Substitutions in a minibinder against a Stage 0 sporulation protein A homolog

Our target is the Stage 0 sporulation protein A homolog from Syntrophomonadaceae.

The target sequence, which may be one domain of the protein: MATVLILEDENYTLEFLELLVGKHPLVNQVIAVNNSKSAVKAAKDYLPRVALLDIELGPDDSLNGIQTAKMISRVSPQTFCVFLTGYGQYALDAYSVHPYDFLLKPIQKEKLTDLLTEIISNNNMRTNNKIALKLREGMLLLSPDLIACIEKDGKKSILHTDQGKYEINYNLNELESLLPEQFVRAHNSYIINTAKILMIKYTSSRSYQVILENCPVTVLMNRKKYEEYKRLFEPI

The starting minibinder: MKIGDLEYELEGNKLYVYDSSGKLVLVFESDNPDFLELAAEIVEANADSEDISRIRNIIDAARRFFFGP

Structure prediction before any mutation:
């Protein structure tokens, strides 16, 4: 049984969300608020298990839903934040607050209810920090730990994961500024996840070959890039 | 007068909502059966409401949120 906080600035939307979430068999309390201040206060006062946060709040609100989640994380660090968004491009910015999940509007009712069941039933699920990348026909949500590298493909990029390849509608310059610190631009054509480096081989050609876990792509890094990032690779 | 139980009927791609006197007070049309089911659930949750306009607004907000414009 759990408390769920809902932040939504449109009151009729907030009313049906409160009704829907309140009917969930594992939810015993719903705190429905329509502004960021009230959401942060409710998070502090009630320490909810889940916070459903609309990213876009009204123009009179001093914060958006992402900024609100940052504040909630400070006052209630065990709260699982889930973003509700109609706009896929906000999803990458939201990574900095390590949300449990994102739901794209229009949201499937079953997906919302199943997500609540998953979070409330699992006492140890505070470690699922997904990132969201826009696709042509939707959004890709995955843990950064699944991403080995990102390869340039013309104006787009190819995301290499242990579950397959995904073409994403981003160039590497956009991604470099938006991805977490563990991702580094190792080459003009590659961003690599430094947490997934298996081996760095020193070649005689003034190149450093980066071998990634569970990824057939090898990346060549020049000396300047290696020196720039070598602190991240230093042996104990 | 008290607003008693609302009644609804799903027929084809439409949801019809009647007040306690049998008067038709709301009609929703959608090709999405999941929306019509949600709309019926909202009516059920608000069956004792006096404010039919509010019920309509809640259902319209739910349509936009879960099923798009």
């Amino acid at each position: 049984m759990a408390t769920v906080l809902i932040l939504e600035d449109e009151n009729y939307t907030l009313e049906f969300l409160e009704l829907l979430v309140g009917k969930h068999p594992l939810v015993n309390q719903v705190i429905a608020v329509n502004n960021s201040k009230s959401a942060v206060k409710a998070a502090k006062d009630y320490l909810p298990r889940v916070a459903l946060l609309d990213i876009e709040l009204g123009p009179d609100d001093s914060l958006n839903g992402i900024q609100t989640a940052k504040m909630i994380s400070r006052v209630s660090p065990q709260t699982f934040c889930v973003f509700l968004t109609g706009y896929g491009q906000y999803a990458l910015d939201a990574y900095s607050v390590h949300p449990y999940d994102f739901l794209l509007k229009p949201i499937q009712k079953e997906k919302l209810t199943d997500l609540l069941t998953e979070i409330i039933s699992n006492n140890n699920m505070r470690t699922n920090n997904k990132i969201a990348l826009k696709l042509r026909e939707g959004m890709l949500l995955l843990s950064p730990d699944l991403i080995a590298c990102i390869e340039k493909d013309g104006k787009k990029s190819i995301l290499h994961t242990d579950q397959g390849k995904y073409e994403i509608n981003y160039n590497l310059n956009e991604l470099e500024s938006l991805l977490p610190e563990q991702f580094v631009r190792a080459h003009n054509s590659y961003i690599i996840n430094t947490a997934k480096i298996l081996m760095i081989k020193y070649t005689s050609s003034r190149s450093y070959q980066v071998i990634l876990e569970n990824c057939p792509v090898t990346v060549l890094m020049n000396r300047k890039k290696y020196e720039e990032y070598k602190r991240l690779f230093e042996p104990i | 007068m008290k607003i008693g139980d609302l009644e609804y009927e799903l027929e084809g791609n439409k949801l019809y909502v009647y007040d306690s006197s049998g008067k038709l007070v709301l009609v929703f049309e959608s090709d999405n059966p999941d929306f019509l089911e949600l709309a019926a659930e909202i009516v059920e949750a608000n069956a004792d409401s006096e404010d039919i306009s509010r019920i309509r607004n809640i259902i319209d907000a739910a349509r936009r949120f879960f099923f798009g414009p």

Every structure and effect we discuss is computed rather than measured, with each outcome drawn from a comparison of predicted interfaces.

We begin with isoleucine in place of the binder's Leu10, and the modelled interface is essentially unchanged. This position lies on the first strand, where neither side chain makes steady contact with the target. Moving the branch point of a hydrocarbon side chain here appears to matter little, so the starting design remains the parent sequence, the one on which each new variant is built.

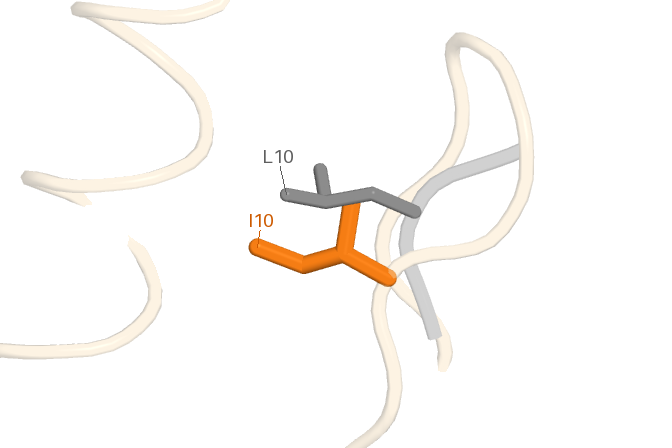
Isoleucine in place of Leu10, with the old side chain in gray and the new one in orange; target residues, blue in these close-ups, are too distant to be drawn. Here and below, any dashes link polar atoms that lie close in one sampled model; the text follows the consensus of the predictions, so the two can differ.

Next comes lysine in place of Asp5, in a loop of the binder. The predicted effect is neutral. Reversing a charge can matter a great deal beside a charged partner, but neither residue engages the target in any lasting way. We keep the aspartate.

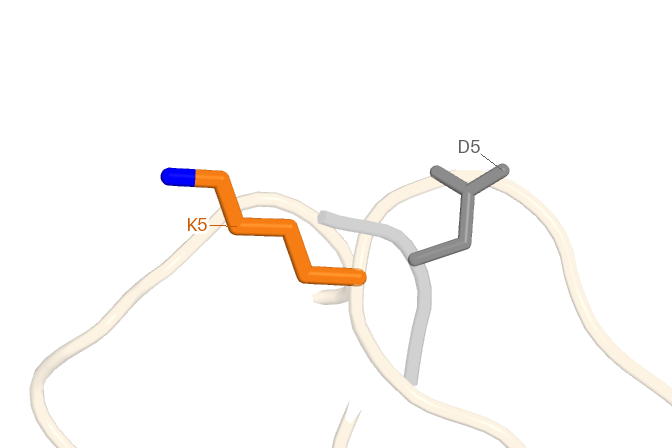
Lysine in place of Asp5, with the old binder laid onto the new pose and no target residue near enough to show.

With leucine in place of Asn46, on the binder's first helix, the modelled interface improves. The asparagine has no stable partner on the target, whereas the leucine rests against the target's Leu19. A polar amide is a poor match for a hydrocarbon surface, and the likely benefit is that two leucines can now shield each other from water. The gain comes even though the binder's Ala61 loses touch with the target's Phe16. This variant becomes the parent sequence.

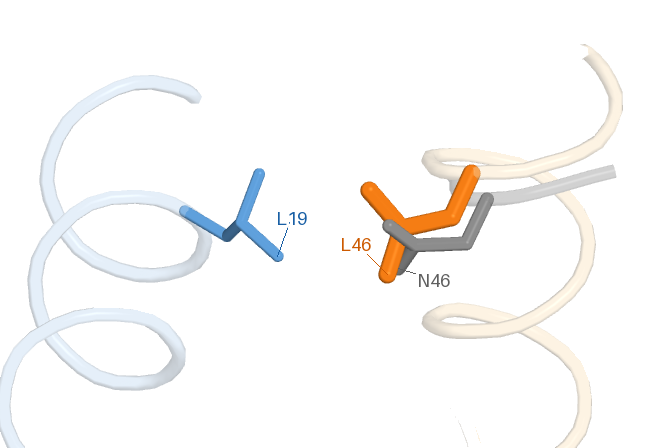
Leucine in place of Asn46, shown with the target's Leu19.

On the same helix, arginine in place of Leu38 is computed to be unfavorable. The leucine only grazes the target's Lys109. The arginine lies against that lysine, bringing two positive charges together. The binder's second helix also gives up contacts: Phe65 with the target's Thr13 and Lys105, and Phe66 with the target's Ile107. Charge repulsion, together with the loss of a nonpolar side chain, plausibly unsettles this part of the interface. Leu38 stays.

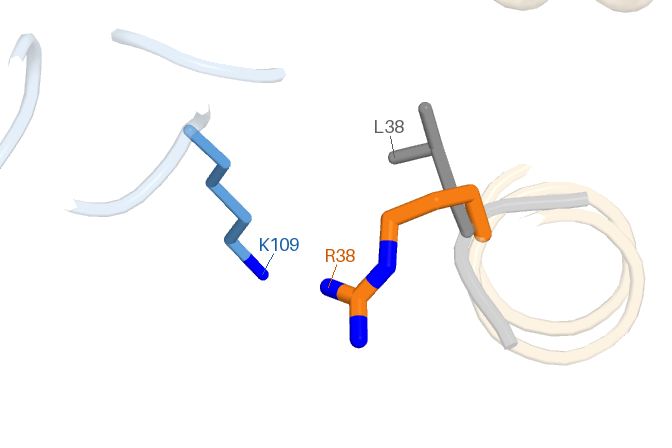
Arginine in place of Leu38, shown with the target's Lys109.

Now consider asparagine in place of Arg64, on the binder's second helix. The modelled interface holds about level. The arginine just brushes the target's Glu10 and Pro106, and the shorter asparagine keeps neither contact. We might expect a positive charge near a glutamate to be valuable, but so glancing an encounter seems to contribute little. The substitution is not carried forward.

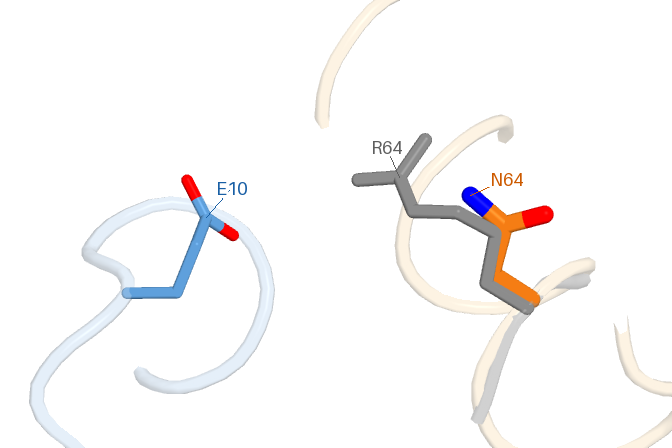
Asparagine in place of Arg64, shown with the target's Glu10.

With arginine in place of Ala62, also on the second helix, the modelled interface deteriorates sharply. In the parent sequence, the alanine's methyl group sits against the target's Phe16. The variant cannot be placed on the target with confidence, so we have no new contacts to interpret. A reasonable inference is that a long side chain with a charged tip is hard to accommodate in this nonpolar spot. We retain the alanine.

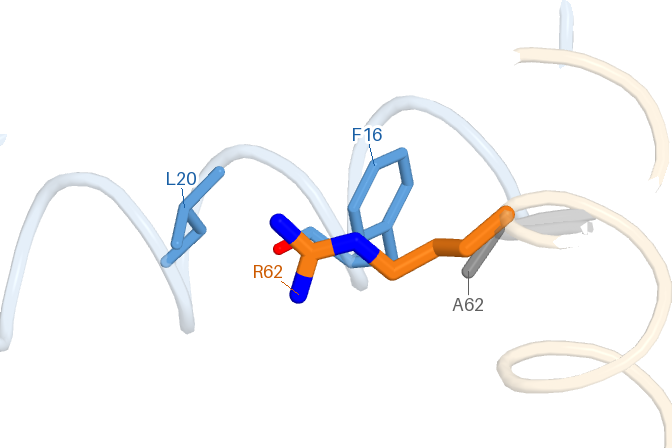
Arginine in place of Ala62, with the variant laid onto the parent's pose and the target's Phe16 and Leu20 drawn.

At the same position, leucine in place of Ala62 has a roughly neutral predicted effect. Like the alanine, it meets the target's Phe16. Around it, the binder's Leu38 gains contact with the target's Lys109, and the binder's Ala61 trades the target's Thr13 for Phe16. In this parent sequence, then, a larger uncharged residue can fit, with some rearrangement and no clear benefit. Ala62 remains.

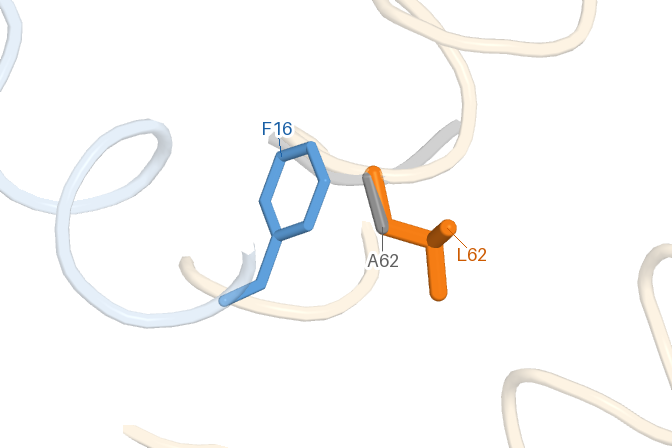
Leucine in place of Ala62, shown with the target's Phe16.

Aspartate in place of Asn13, in a binder loop, leaves the modelled interface much as it is. The two side chains are similar in shape and neither has a steady contact with the target, so the added negative charge apparently has nothing to act on. The parent sequence is unchanged.

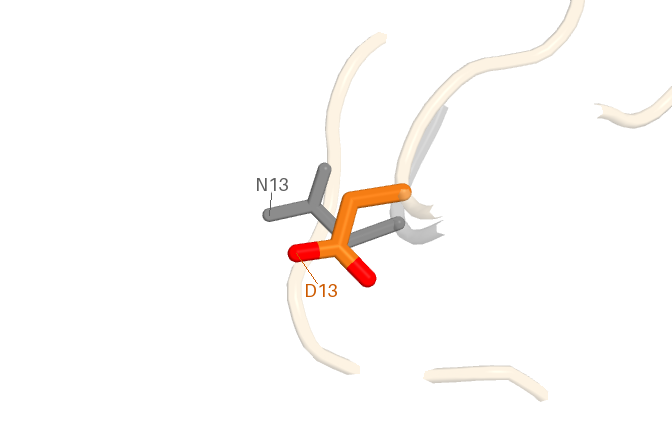
Aspartate in place of Asn13, with no target residue close enough to be drawn.

We return to the second helix with methionine in place of Phe66, and the predicted effect is strongly positive. The phenylalanine lies against the target's Phe16, Leu20, Ile107, Gln108 and Lys109. The methionine keeps Phe16, Ile107 and Lys109 and lets the others go, so the contacts alone do not explain the gain. Perhaps a slender, flexible chain settles between the target's helix and its Ile107 loop more easily than a rigid ring does. Met66 joins Leu46 in the parent sequence.

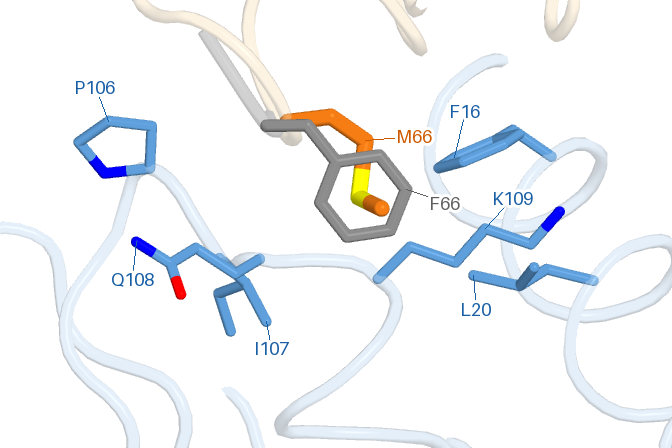
Methionine in place of Phe66, shown with the target's Phe16, Leu20, Pro106, Ile107, Gln108 and Lys109.

Glutamine in place of Arg64 is computed to be neither favorable nor unfavorable. The arginine's faint contacts with the target's Glu10 and Pro106 disappear, and the glutamine forms no lasting ones of its own. This agrees with the asparagine variant and suggests that the interface does not depend on this charge. We continue with Arg64.

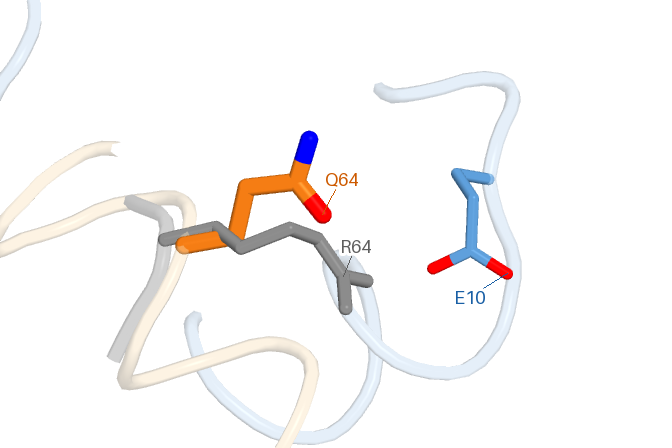
Glutamine in place of Arg64, shown with the target's Glu10.

When we put glycine in place of Leu38, the modelled interface deteriorates. In the current parent sequence, this leucine leans on the target's Phe16, and glycine has no side chain to take over that contact. Glycine also tends to destabilize helices, which may add to the cost. Taken with the arginine variant, this suggests that position 38 is best served by a nonpolar side chain with some bulk. The leucine is kept.

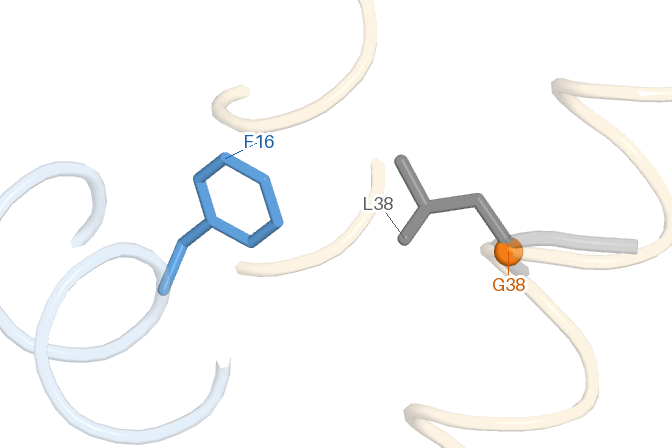
Glycine in place of Leu38, shown with the target's Phe16.

Leucine in place of Phe65, on the second helix, is computed to be favorable. Both residues contact the target's Thr13, Phe16, Leu17, Lys105 and Ile107, and both form a backbone-to-backbone hydrogen bond with Ile107. Since the partners are the same, they do not tell us why leucine does better. It may simply be that a smaller aliphatic group fits this largely nonpolar pocket more comfortably. The parent sequence now carries Leu46, Leu65 and Met66.

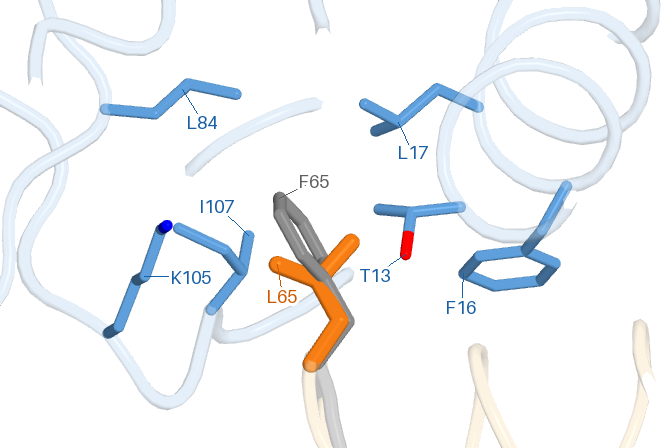
Leucine in place of Phe65, shown with the target's Thr13, Phe16, Leu17, Leu84, Lys105 and Ile107.

In this background we revisit leucine in place of Ala62. The predicted effect is strongly negative. The alanine still sits against the target's Phe16, but the variant yields no reliable bound arrangement. Recall that the same substitution is tolerated when positions 65 and 66 are both phenylalanine. Possibly the binder now seats itself in a way that leaves less room for a branched side chain, although we cannot assign that to either neighbor alone. A substitution tolerated in one sequence need not be tolerated in the next, and we keep Ala62.

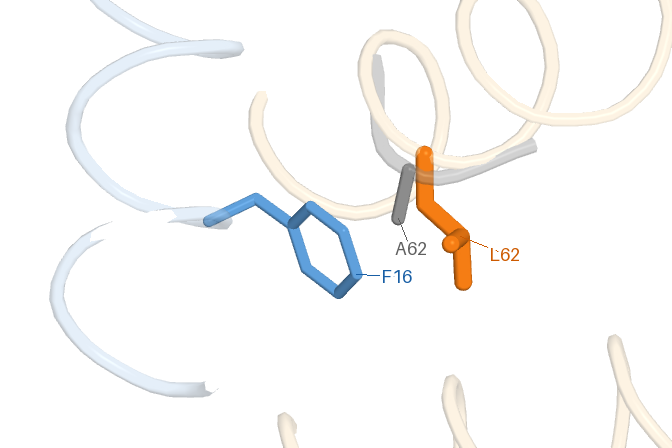
Leucine in place of Ala62, shown with the target's Phe16.

Lysine in place of Phe67, on the second helix, is computed to be highly unfavorable. Old and new side chains alike only skim the target's Pro106, so the local contacts do not account for the loss. Elsewhere, the binder's Asp34 comes near the like-charged Glu110 of the target, while the binder's Glu41 gains a salt bridge to the target's Lys23. One possibility is that the phenylalanine supports the binder's own fold and thereby positions its neighbors. Phe67 stays.

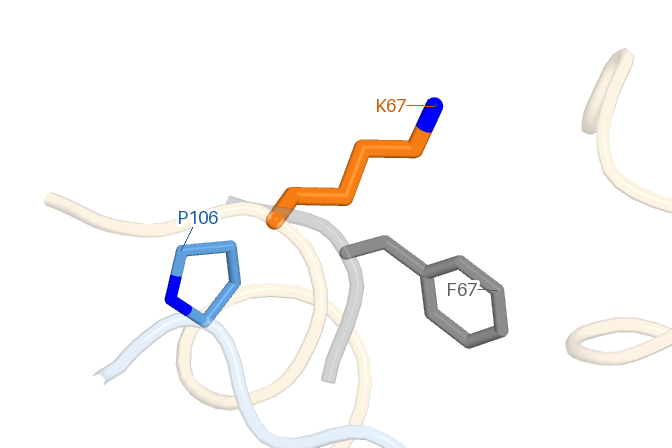
Lysine in place of Phe67, shown with the target's Pro106.

With phenylalanine in place of Met66, restoring the starting residue, the modelled interface deteriorates. In this background both side chains touch the target's Phe16, Leu20, Ile107 and Lys109, and the variant even adds a salt bridge from the binder's Arg64 to the target's Glu10. Methionine is therefore preferred whether position 65 holds phenylalanine or leucine, probably because of how it fits among these partners. We retain Met66.

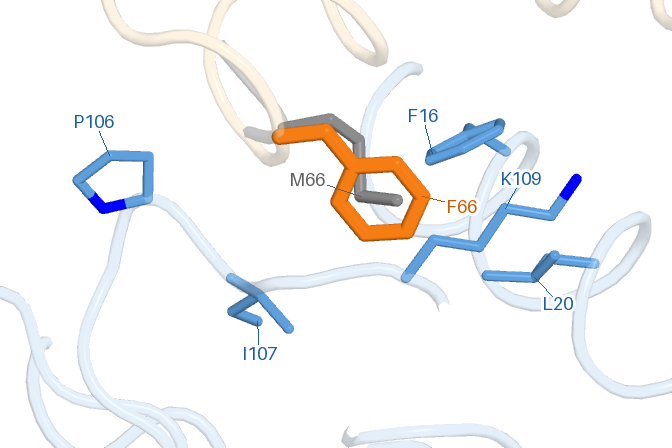
Phenylalanine in place of Met66, shown with the target's Phe16, Leu20, Pro106, Ile107 and Lys109.

For threonine in place of Ala61, on the second helix, the predicted effect is negative. Both residues lie against the target's Tyr12 and Thr13, and the salt bridge between the binder's Glu41 and the target's Lys23 appears again, so no lost contact explains the result. Threonine branches close to the backbone, brings a hydroxyl group and suits helices less well than alanine, any of which could be costly at a close approach. The alanine remains.

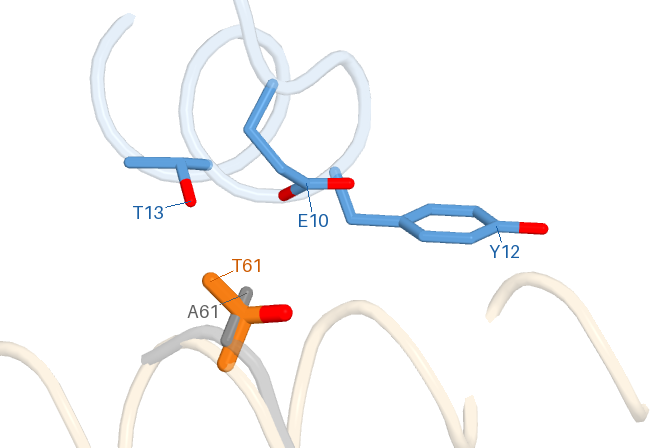
Threonine in place of Ala61, shown with the target's Glu10, Tyr12 and Thr13.

With methionine in place of Ala62, the modelled interface is about the same. The methionine preserves the contact with the target's Phe16. The binder's Leu38 shifts from that ring to the target's Lys109, and the binder's Glu41 pairs with the target's Lys23. Size alone thus cannot explain the loss with leucine in this same parent sequence; an unbranched, uncharged chain may be able to bend into the available space. It brings no clear gain and is not adopted.

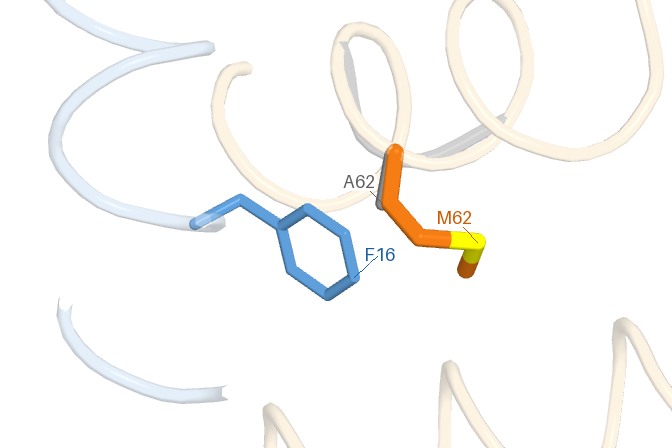
Methionine in place of Ala62, shown with the target's Phe16.

The best design overall carries leucine in place of Asn46, leucine in place of Phe65 and methionine in place of Phe66. Its interface is predicted with confidence and is computed to be far more favorable than that of the starting design.

Its sequence is: MKIGDLEYELEGNKLYVYDSSGKLVLVFESDNPDFLELAAEIVEALADSEDISRIRNIIDAARRLMFGP

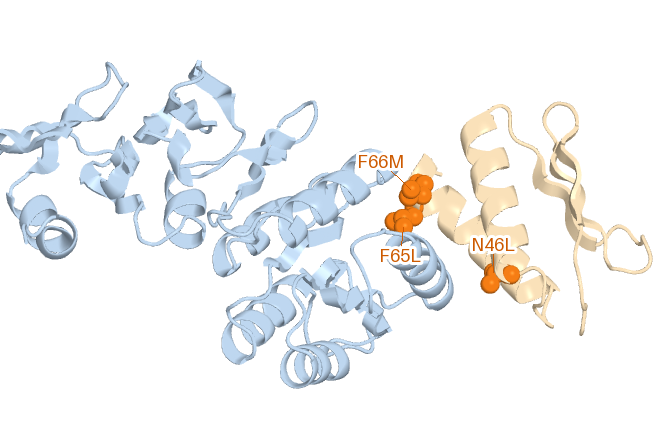
The whole final complex, with the target in pale blue, the binder in pale orange and the side chains that differ from the start as orange spheres.

So what does this target want from a binder? The predictions favor a nonpolar surface gathered around the target's Phe16, supplied by the binder's Leu38, Ile42, Ile58, Ala62, Leu65 and Met66. At 65 they prefer leucine to phenylalanine, reaching the target's Leu17 and Ile107 with the backbone hydrogen bond intact. At 66 they prefer methionine to phenylalanine, beside the target's Leu20, Ile107 and Lys109. At 46 they favor leucine against the target's Leu19, and at 61 and 62 nothing tried improves on alanine.

Polar contacts accompany this patch in the model: the binder's Arg54 pairs with the target's Glu15, its Glu41 pairs with the target's Lys109, and its Asn57 forms a hydrogen bond with the target's Tyr12. None of these binder positions is varied here, so their individual worth is unknown. Positions 5, 10, 13 and 64 appear indifferent to the substitutions tried.

The predictions disfavor arginine or glycine at 38, threonine at 61, lysine at 67 and arginine at 62, along with leucine at 62 once Leu65 and Met66 are present. Above all, they favor nonpolar side chains that fit their sites, and neither extra bulk nor an added salt bridge is enough to ensure a better modelled interface.